# Designing a minibinder against OHCU decarboxylase

The target is 2-oxo-4-hydroxy-4-carboxy-5-ureidoimidazoline (OHCU) decarboxylase from Pseudomonadota, an enzyme of urate breakdown.

Target sequence: MTSVKFRVPPNKMNEVQFIETFGGIYEHSPWVAAAVWGQGVDEADADINAFAARMAAVVRAAGHARQRALVEAHPDLAGKAAARGDLTASSSAEQQSAGLDNCSAEEYAEFQACNTAYWEKFGFPFVMAVKNSSSPEILAAFKACLLNNPDQELIRALLEIDKIALIRLMELRTPEGTGEGEKE

Starting binder, 66 residues: ESRAARRLRRALRRIKRRSKNKRVRAAADYYLQMLDELDNFGFSEDQLFHYYFYIGKAVNYLLREQ

Backbone model:
């Protein structure tokens, strides 16, 4: 297991630095980071896994309306926003890692059909942490999730959002095992 | 409840009881709550396995931060 401490500990930041660093971890939802800041930050927050759980707990406590708004803020997988280049840098990199920027015409059509059906059934986008997944695996998960009831899909989406948040936070970790990152 | 879930709950409860780090104890509480929610919503075995794997990785990190 690798070390999971932040390169810059959160308790060494001022408010502006903190919000600039963490405000985008939850898609278009800087209120999550703001709530953590308002609760107070100390040296125990240097552990990335503990900090990630702290942000997730803010979301869990925020109530249904805010939770739904958070889910709604996410882009469709392989959707029109991706095709227009309208994704954040983090969202774009995440979809690229799964090959979603290089879909065949048939795959793209399948994703649009799934996106449409999912929006019609649930009223929010399908959310999945796609790092280390292939396009066929993602489509299979999409179709399986279309069979779930609305309460299942809301909680599943929030869990996937927490996974996405951890992936994003890990980009801020102390480099390990190379020695070069430790030297600056 | 599966054997994997029982193992995870046991480890998380141990972390919650023994860690001197308040953030680690709170994180263990959060993952215990996640296991409860997963039990309550009727997910398939494949979906549950995916989340048990995710939680298992988190448990390993929390044990190191003791």
């Amino acid at each position: 297991m690798t070390s999971v401490k932040f390169r810059v500990p959160p308790n060494k930041m001022n408010e502006v630095q903190f919000i600039e660093t963490f405000g985008g971890i939850y898609e278009h939802s800087p209120w999550v980071a703001a709530a953590v800041w308002g609760q107070g930050v100390d040296e125990a927050d240097a552990d990335i896994n503990a900090f990630a759980a702290r942000m997730a707990a803010v979301v869990r406590a925020a109530g249904h309306a805010r939770q739904r708004a958070l889910v709604e803020a996410h882009p469709d997988l392989a959707g029109k926003a991706a095709a227009r280049g309208d994704l954040t840098a983090s969202s774009s990199a995440e979809q690229q890692s799964a090959g979603l920027d290089n879909c065949s015409a048939e795959e793209y059509a399948e994703f649009q059909a799934c996106n449409t059906a999912y929006w019609e059934k649930f009223g929010f986008p399908f959310v999945m942490a796609v790092k280390n997944s292939s396009s066929p695996e993602i489509l299979a998960a999409f179709k399986a999730c279309l069979l779930n009831n609305p309460d299942q899909e809301l909680i599943r989406a929030l869990l996937e959002i927490d996974k996405i948040a951890l992936i994003r936070l890990m980009e801020l970790r102390t480099p390990e095992g190379t020695g070069e990152g430790e030297k600056e | 409840e599966s054997r994997a879930a029982r193992r995870l709950r046991r480890a998380l409860r141990r972390i919650k009881r023994r860690s001197k780090n308040k953030r680690v104890r709170a994180a263990a509480d959060y993952y215990l709550q996640m296991l409860d929610e997963l039990d309550n919503f009727g997910f398939s075995e494949d979906q549950l396995f995916h989340y048990y794997f995710y939680i298992g990785k988190a448990v390993n990190y929390l044990l190191r931060e003791q």

The site spans helical target stretches around Ala44–Arg60 and Asp151–Leu166, plus nearby loops and the N-terminus. No binder here has been made or assayed; all structures and binding effects are predictions.

Substitutions always refer to the binder. Each mutant is compared with the template, the best design so far.

## 1. p.Tyr51Ile

Q: Tyr51, in helix 3, packs on target Leu159 and hydrogen-bonds to Glu160. Briefly, what does p.Tyr51Ile do to binding?

A: It is predicted to impair it severely, leaving no reliable pose. Isoleucine may fail because it offers no polar group to this partly charged patch.

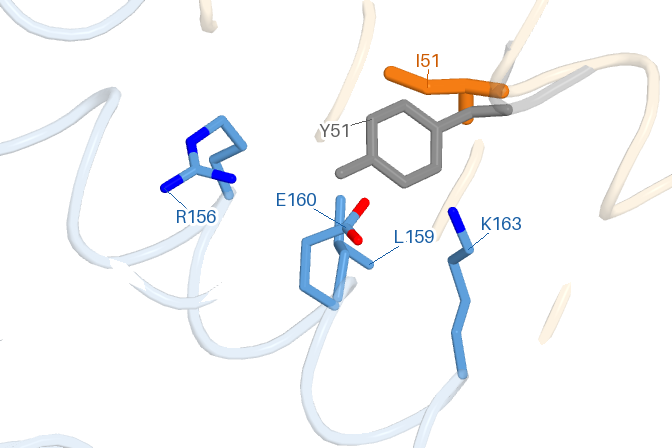
p.Tyr51Ile overlaid on the template's pose near Leu159 and Glu160, with the old side chain gray, the new orange and target residues blue. Here and below, any dashes link polar atoms that lie close in one sampled model; the text goes by what most predictions agree on, which may be fewer bonds.

## 2. p.Phe43Met + p.Asn60Asp

Q: Loop residue Phe43 rests on target Gln152, Ile155 and Arg156; Asn60, in helix 3, has no steady partner. After p.Phe43Met + p.Asn60Asp, how well does this binder bind?

A: Probably far less well. The pose changes, with Met43 against target Asn49 and Asp60 unengaged. Losing the ring may unseat the loop, though either substitution could contribute.

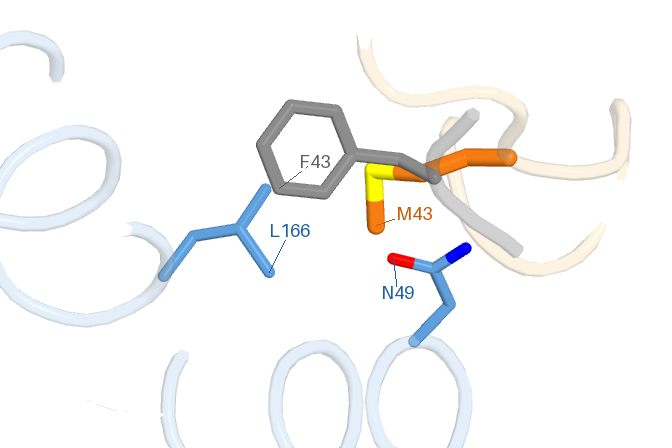
p.Phe43Met near target Asn49 and Leu166, with the template overlaid on the new pose.

## 3. p.Phe43Leu

Q: Suppose p.Phe43Leu alone replaces the ring lying on target Gln152, Ile155 and Arg156. Is that an upgrade?

A: No, a large predicted downgrade, with no dependable pose. Hydrophobicity alone seems insufficient here.

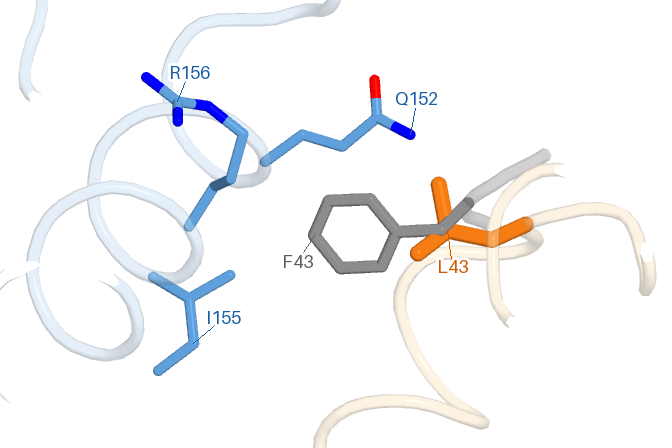
p.Phe43Leu overlaid on the template's pose beside target Gln152, Ile155 and Arg156.

## 4. p.Ala58Arg

Q: Ala58, in helix 3, makes no lasting target contact. Is p.Ala58Arg predicted to strengthen or weaken binding?

A: To strengthen it. Arg58 packs on target Leu166 and forms a salt bridge with Glu182, its length apparently reaching partners that alanine cannot. This mutant becomes the template.

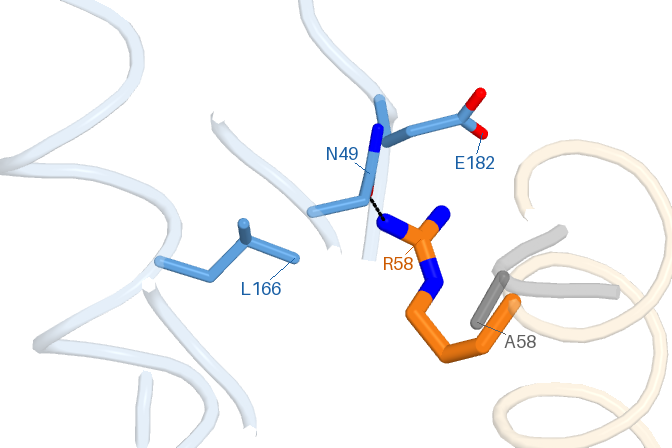
p.Ala58Arg with target Asn49, Leu166 and Glu182.

## 5. p.Arg23Val

Q: Arg23, in helix 2, forms salt bridges with target Asp42 and Asp45, hydrogen-bonds to the Gly40 backbone, and packs on Ala44 and the like-charged Arg54. Should I expect p.Arg23Val to change binding?

A: Yes, expect a change much for the worse. Val23 merely touches target Ala44 and Ala50, and binder Tyr61 loses target Val4. The missing salt bridges are the likely cause.

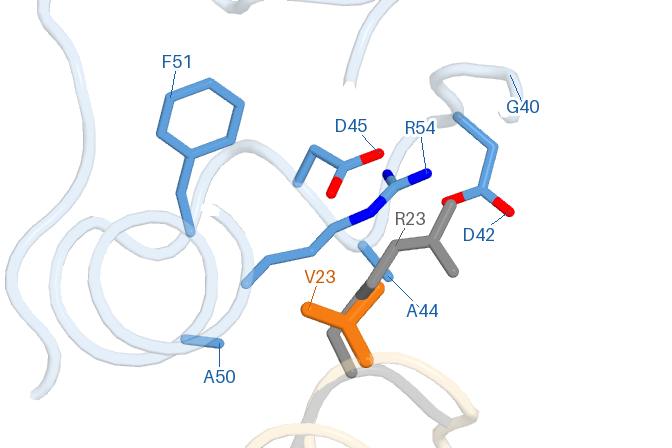
p.Arg23Val among target Asp42, Ala44, Asp45 and Ala50.

## 6. p.Tyr61Phe + p.Arg64Tyr

Q: In helix 3, Tyr61 touches target Met1, Val4, Asn49 and Glu182, while Arg64 packs on Met1 and bonds to its backbone. Does p.Tyr61Phe + p.Arg64Tyr compromise recognition?

A: No, predicted recognition is essentially unaffected. Phe61 keeps similar packing, trading target Glu182 for Gly181, and Tyr64 lies along Met1, Thr2 and Ser3. That packing may offset the lost hydrogen bond. The template stays.

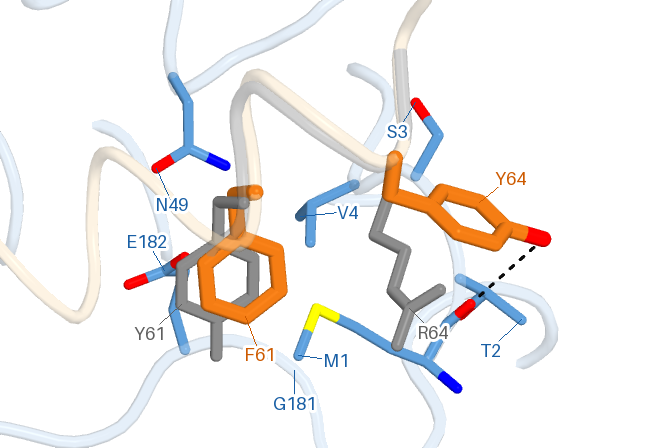
p.Tyr61Phe + p.Arg64Tyr beside target Met1 through Val4 and Asn49.

## 7. p.Arg23Glu + p.Tyr51Gln

Q: Arg23 pairs with target Asp42 and Asp45; Tyr51 contacts target Arg156, Leu159 and Glu160. Briefly, what does p.Arg23Glu + p.Tyr51Gln do to binding?

A: It impairs predicted binding badly, and no credible pose emerges. Glu23 would probably repel the aspartates, but Gln51's share cannot be separated.

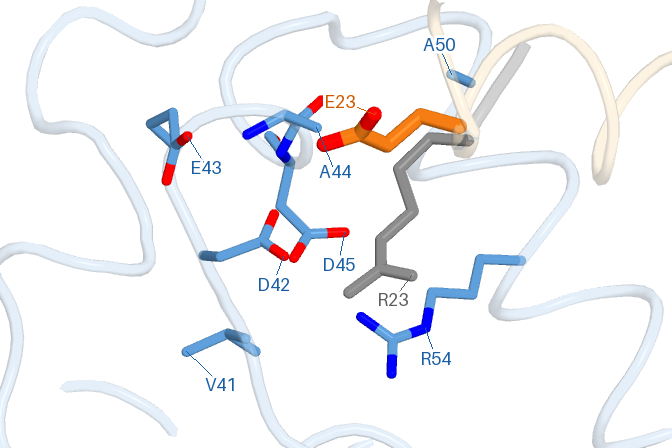
p.Arg23Glu overlaid on the template's pose near target Asp42, Asp45 and Arg54.

## 8. p.Phe43Ile

Q: Phe43 covers target Gln152, Ile155 and Arg156. After p.Phe43Ile, how well does this binder bind?

A: Probably far less well, as no convincing pose is found. Like leucine, branched isoleucine may be a poor substitute for a broad, flat ring.

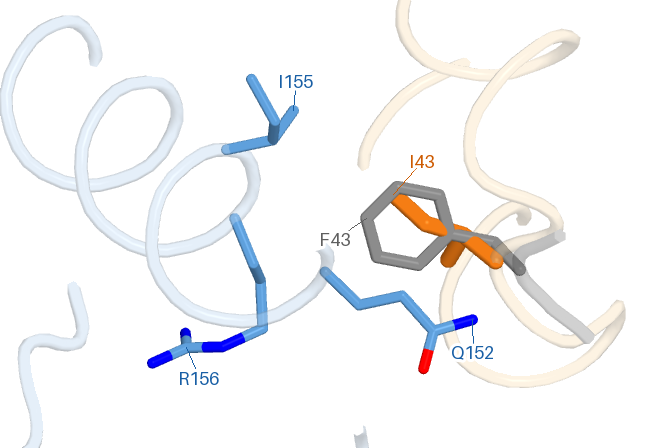
p.Phe43Ile with target Gln152, Ile155 and Arg156.

## 9. p.Asn60Ile

Q: Asn60 has no regular target partner. Suppose someone swaps in p.Asn60Ile: is that an upgrade?

A: No, the prediction is more of a wash, probably because Ile60 also stays unengaged. Elsewhere, binder Tyr31 gains target Ala53 while binder Tyr54 loses target Leu166. The template is unchanged.

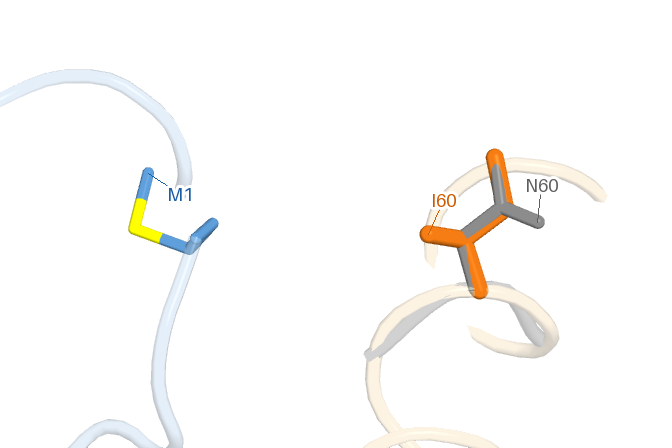
p.Asn60Ile with target Met1.

## 10. p.Gly42Leu + p.His50Lys

Q: The backbone of loop residue Gly42 hydrogen-bonds to target Gln152, and His50, in helix 3, bonds to target Lys163. Is p.Gly42Leu + p.His50Lys predicted to strengthen or weaken binding?

A: To weaken it greatly. Leu42 keeps the backbone bond, but Lys50 finds no partner and binder Leu38 leaves target Leu159. Loop strain or repulsion between the lysines could be responsible.

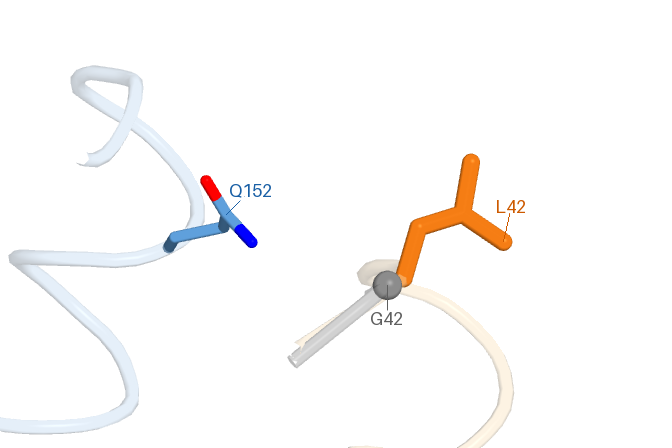
p.Gly42Leu beside target Gln152.

## 11. p.Phe43Ser

Q: Phe43 sits against target Gln152, Ile155 and Arg156. Should I expect p.Phe43Ser to leave binding intact, or change it?

A: Expect a sharp change for the worse, without a trustworthy pose. Small, polar serine presumably cannot cover the ring's footprint.

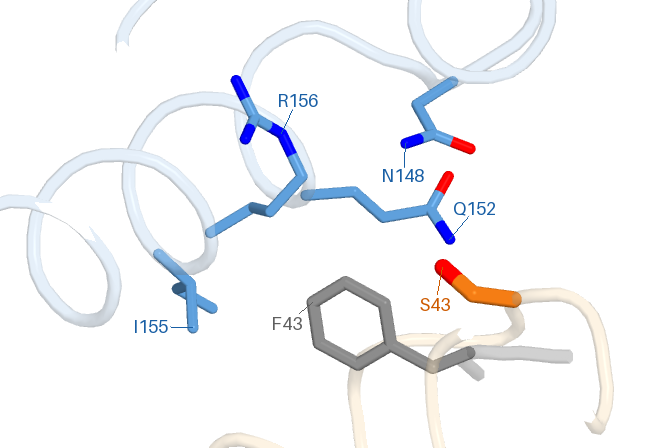
p.Phe43Ser with target Gln152, Ile155 and Arg156.

## 12. p.Tyr30Phe

Q: Tyr30, in helix 2, packs on target Ala53, Ala56 and Ala57 and hydrogen-bonds to Arg60 and Asp162. Does p.Tyr30Phe compromise recognition?

A: No, predicted recognition improves. Phe30 packs on the same alanines and Arg60, while binder Tyr31 gains target Ala53. In this largely nonpolar patch, the hydroxyl's bonds may not repay the cost of shedding water. This mutant is the new template.

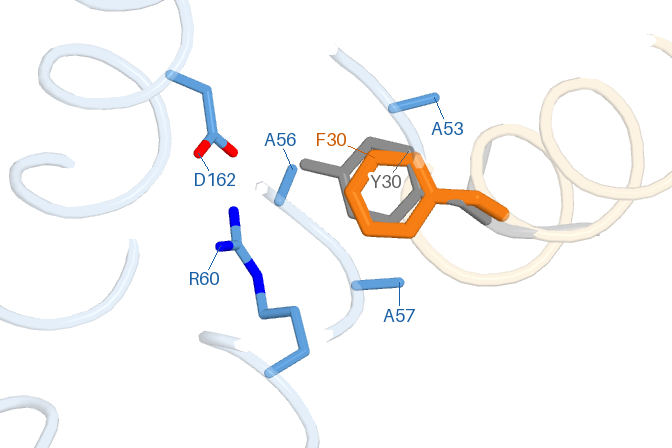
p.Tyr30Phe against target Ala53, Ala56, Ala57, Arg60 and Asp162.

## 13. p.Tyr51Asp + p.Tyr61Glu

Q: Tyr51 contacts target Arg156, Leu159 and Glu160; Tyr61 contacts target Val4, Asn49 and Glu182. Briefly, what does p.Tyr51Asp + p.Tyr61Glu do to binding?

A: It improves predicted binding, and both substitutions enter the template. Asp51 still touches target Leu159 and forms a salt bridge with Lys163, despite nearby Glu160. Glu61 keeps only target Asn49. Binder Gln47 gains a hydrogen bond to target Asn148 and binder Tyr54 reaches Leu159, while binder Leu38 and His50 lose contacts. The salt bridge may supply what isoleucine could not, but neither substitution is tested alone.

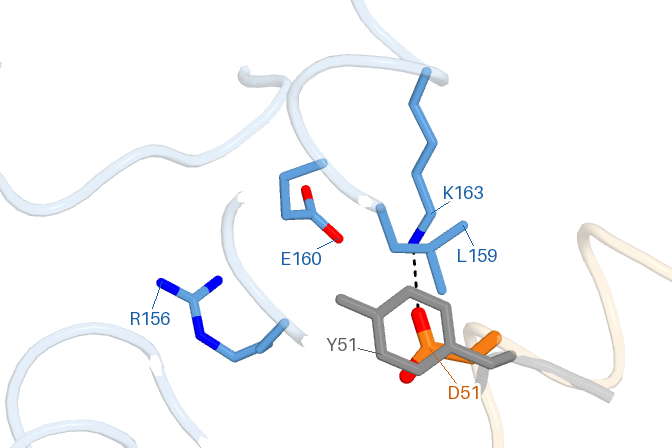
p.Tyr51Asp with target Leu159, Glu160 and Lys163.

## 14. p.Lys22Gln + p.Glu61Pro

Q: Lys22, in helix 2, forms a salt bridge with target Asp42, and Glu61 touches target Asn49. After p.Lys22Gln + p.Glu61Pro, how well does this binder bind?

A: Probably far less well. Gln22 has no partner, Pro61 meets target Thr2 and Val4, and binder Glu65 loses its salt bridge to target Lys5. Both the missing positive charge and proline's tendency to break helices may matter.

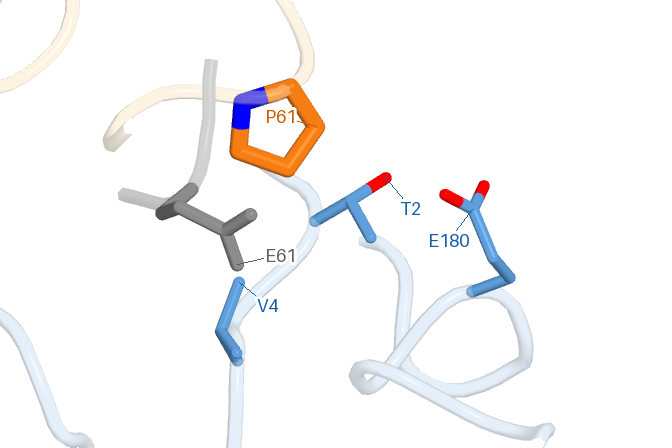
p.Glu61Pro near target Thr2 and Val4, with the template overlaid on the new pose.

## 15. p.Gly42Ser + p.Arg64Asn

Q: Gly42 bonds through its backbone to target Gln152, and Arg64 now only grazes target Met1, Thr2 and Ser3. Would swapping in p.Gly42Ser + p.Arg64Asn be an upgrade?

A: No, a predicted downgrade. Ser42 retains the bond and Asn64 packs on target Met1, but binder Phe41 and Gln47 lose their hydrogen bonds to target Gln152 and Asn148. The loop may need glycine's flexibility, although Asn64 could contribute.

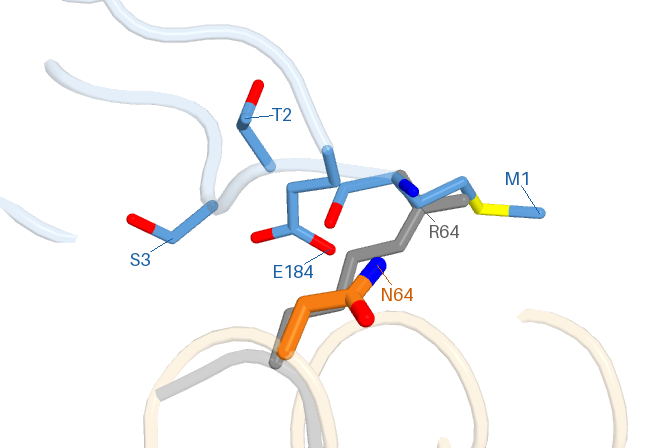
p.Arg64Asn beside target Met1, Thr2 and Ser3.

## 16. p.Arg23Glu + p.Phe41Tyr

Q: Arg23 engages target Asp42 and Asp45; Phe41, in helix 2, packs on target Asp151 and Ile155 and bonds through its backbone to Gln152. Is p.Arg23Glu + p.Phe41Tyr predicted to strengthen or weaken binding?

A: To weaken it drastically, leaving no reliable pose. Charge reversal at position 23 is again the likely cause, so Tyr41's own effect is unknown.

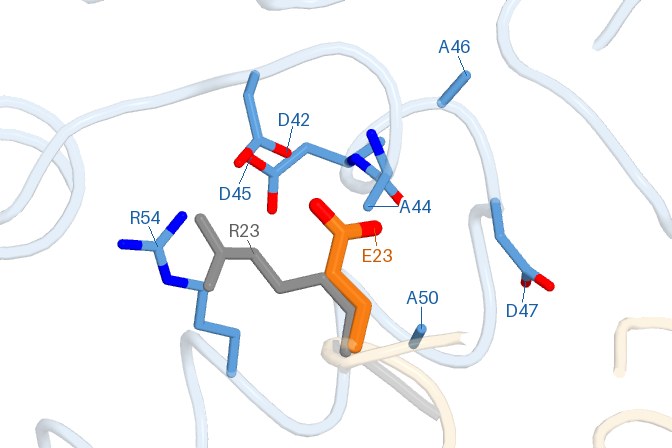
p.Arg23Glu overlaid on the template's pose near target Asp42, Asp45 and Asp47.

## What this target wants from a binder

The best design is mutant 13, carrying p.Tyr30Phe + p.Tyr51Asp + p.Ala58Arg + p.Tyr61Glu. It is predicted to bind far better than the start, with a confidently modelled interface.

Its sequence: ESRAARRLRRALRRIKRRSKNKRVRAAADFYLQMLDELDNFGFSEDQLFHDYFYIGKRVNELLREQ

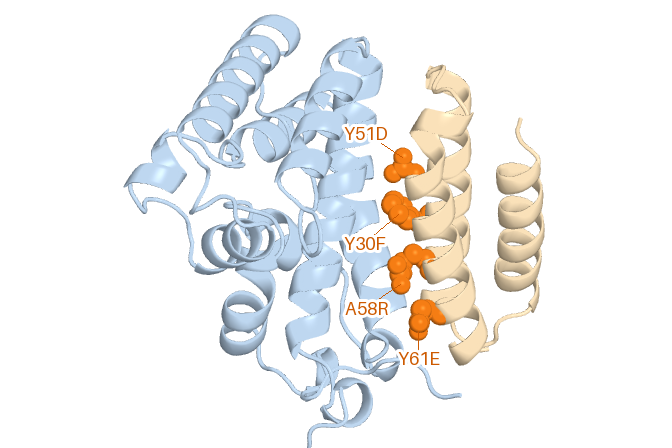
The final complex, with the target pale blue, the binder pale orange and side chains that differ from the start as orange spheres.

The predictions favor two binder anchors: Arg23 against target Asp42 and Asp45, and the Phe43 ring against target Gln152 and Arg156. They also favor nonpolar Phe30 on the target's alanine patch and long Arg58, which in this design packs on target Leu166 and hydrogen-bonds to Asn49. Asp51, facing target Lys163, is favored together with Glu61. Binder Lys22 and Gly42 seem worth keeping, though neither is varied alone, while position 60 tolerates isoleucine.

The predictions disfavor removing or reversing the charge at binder position 23, aliphatic or small side chains at 43, isoleucine at 51 and, less certainly, proline within helix 3.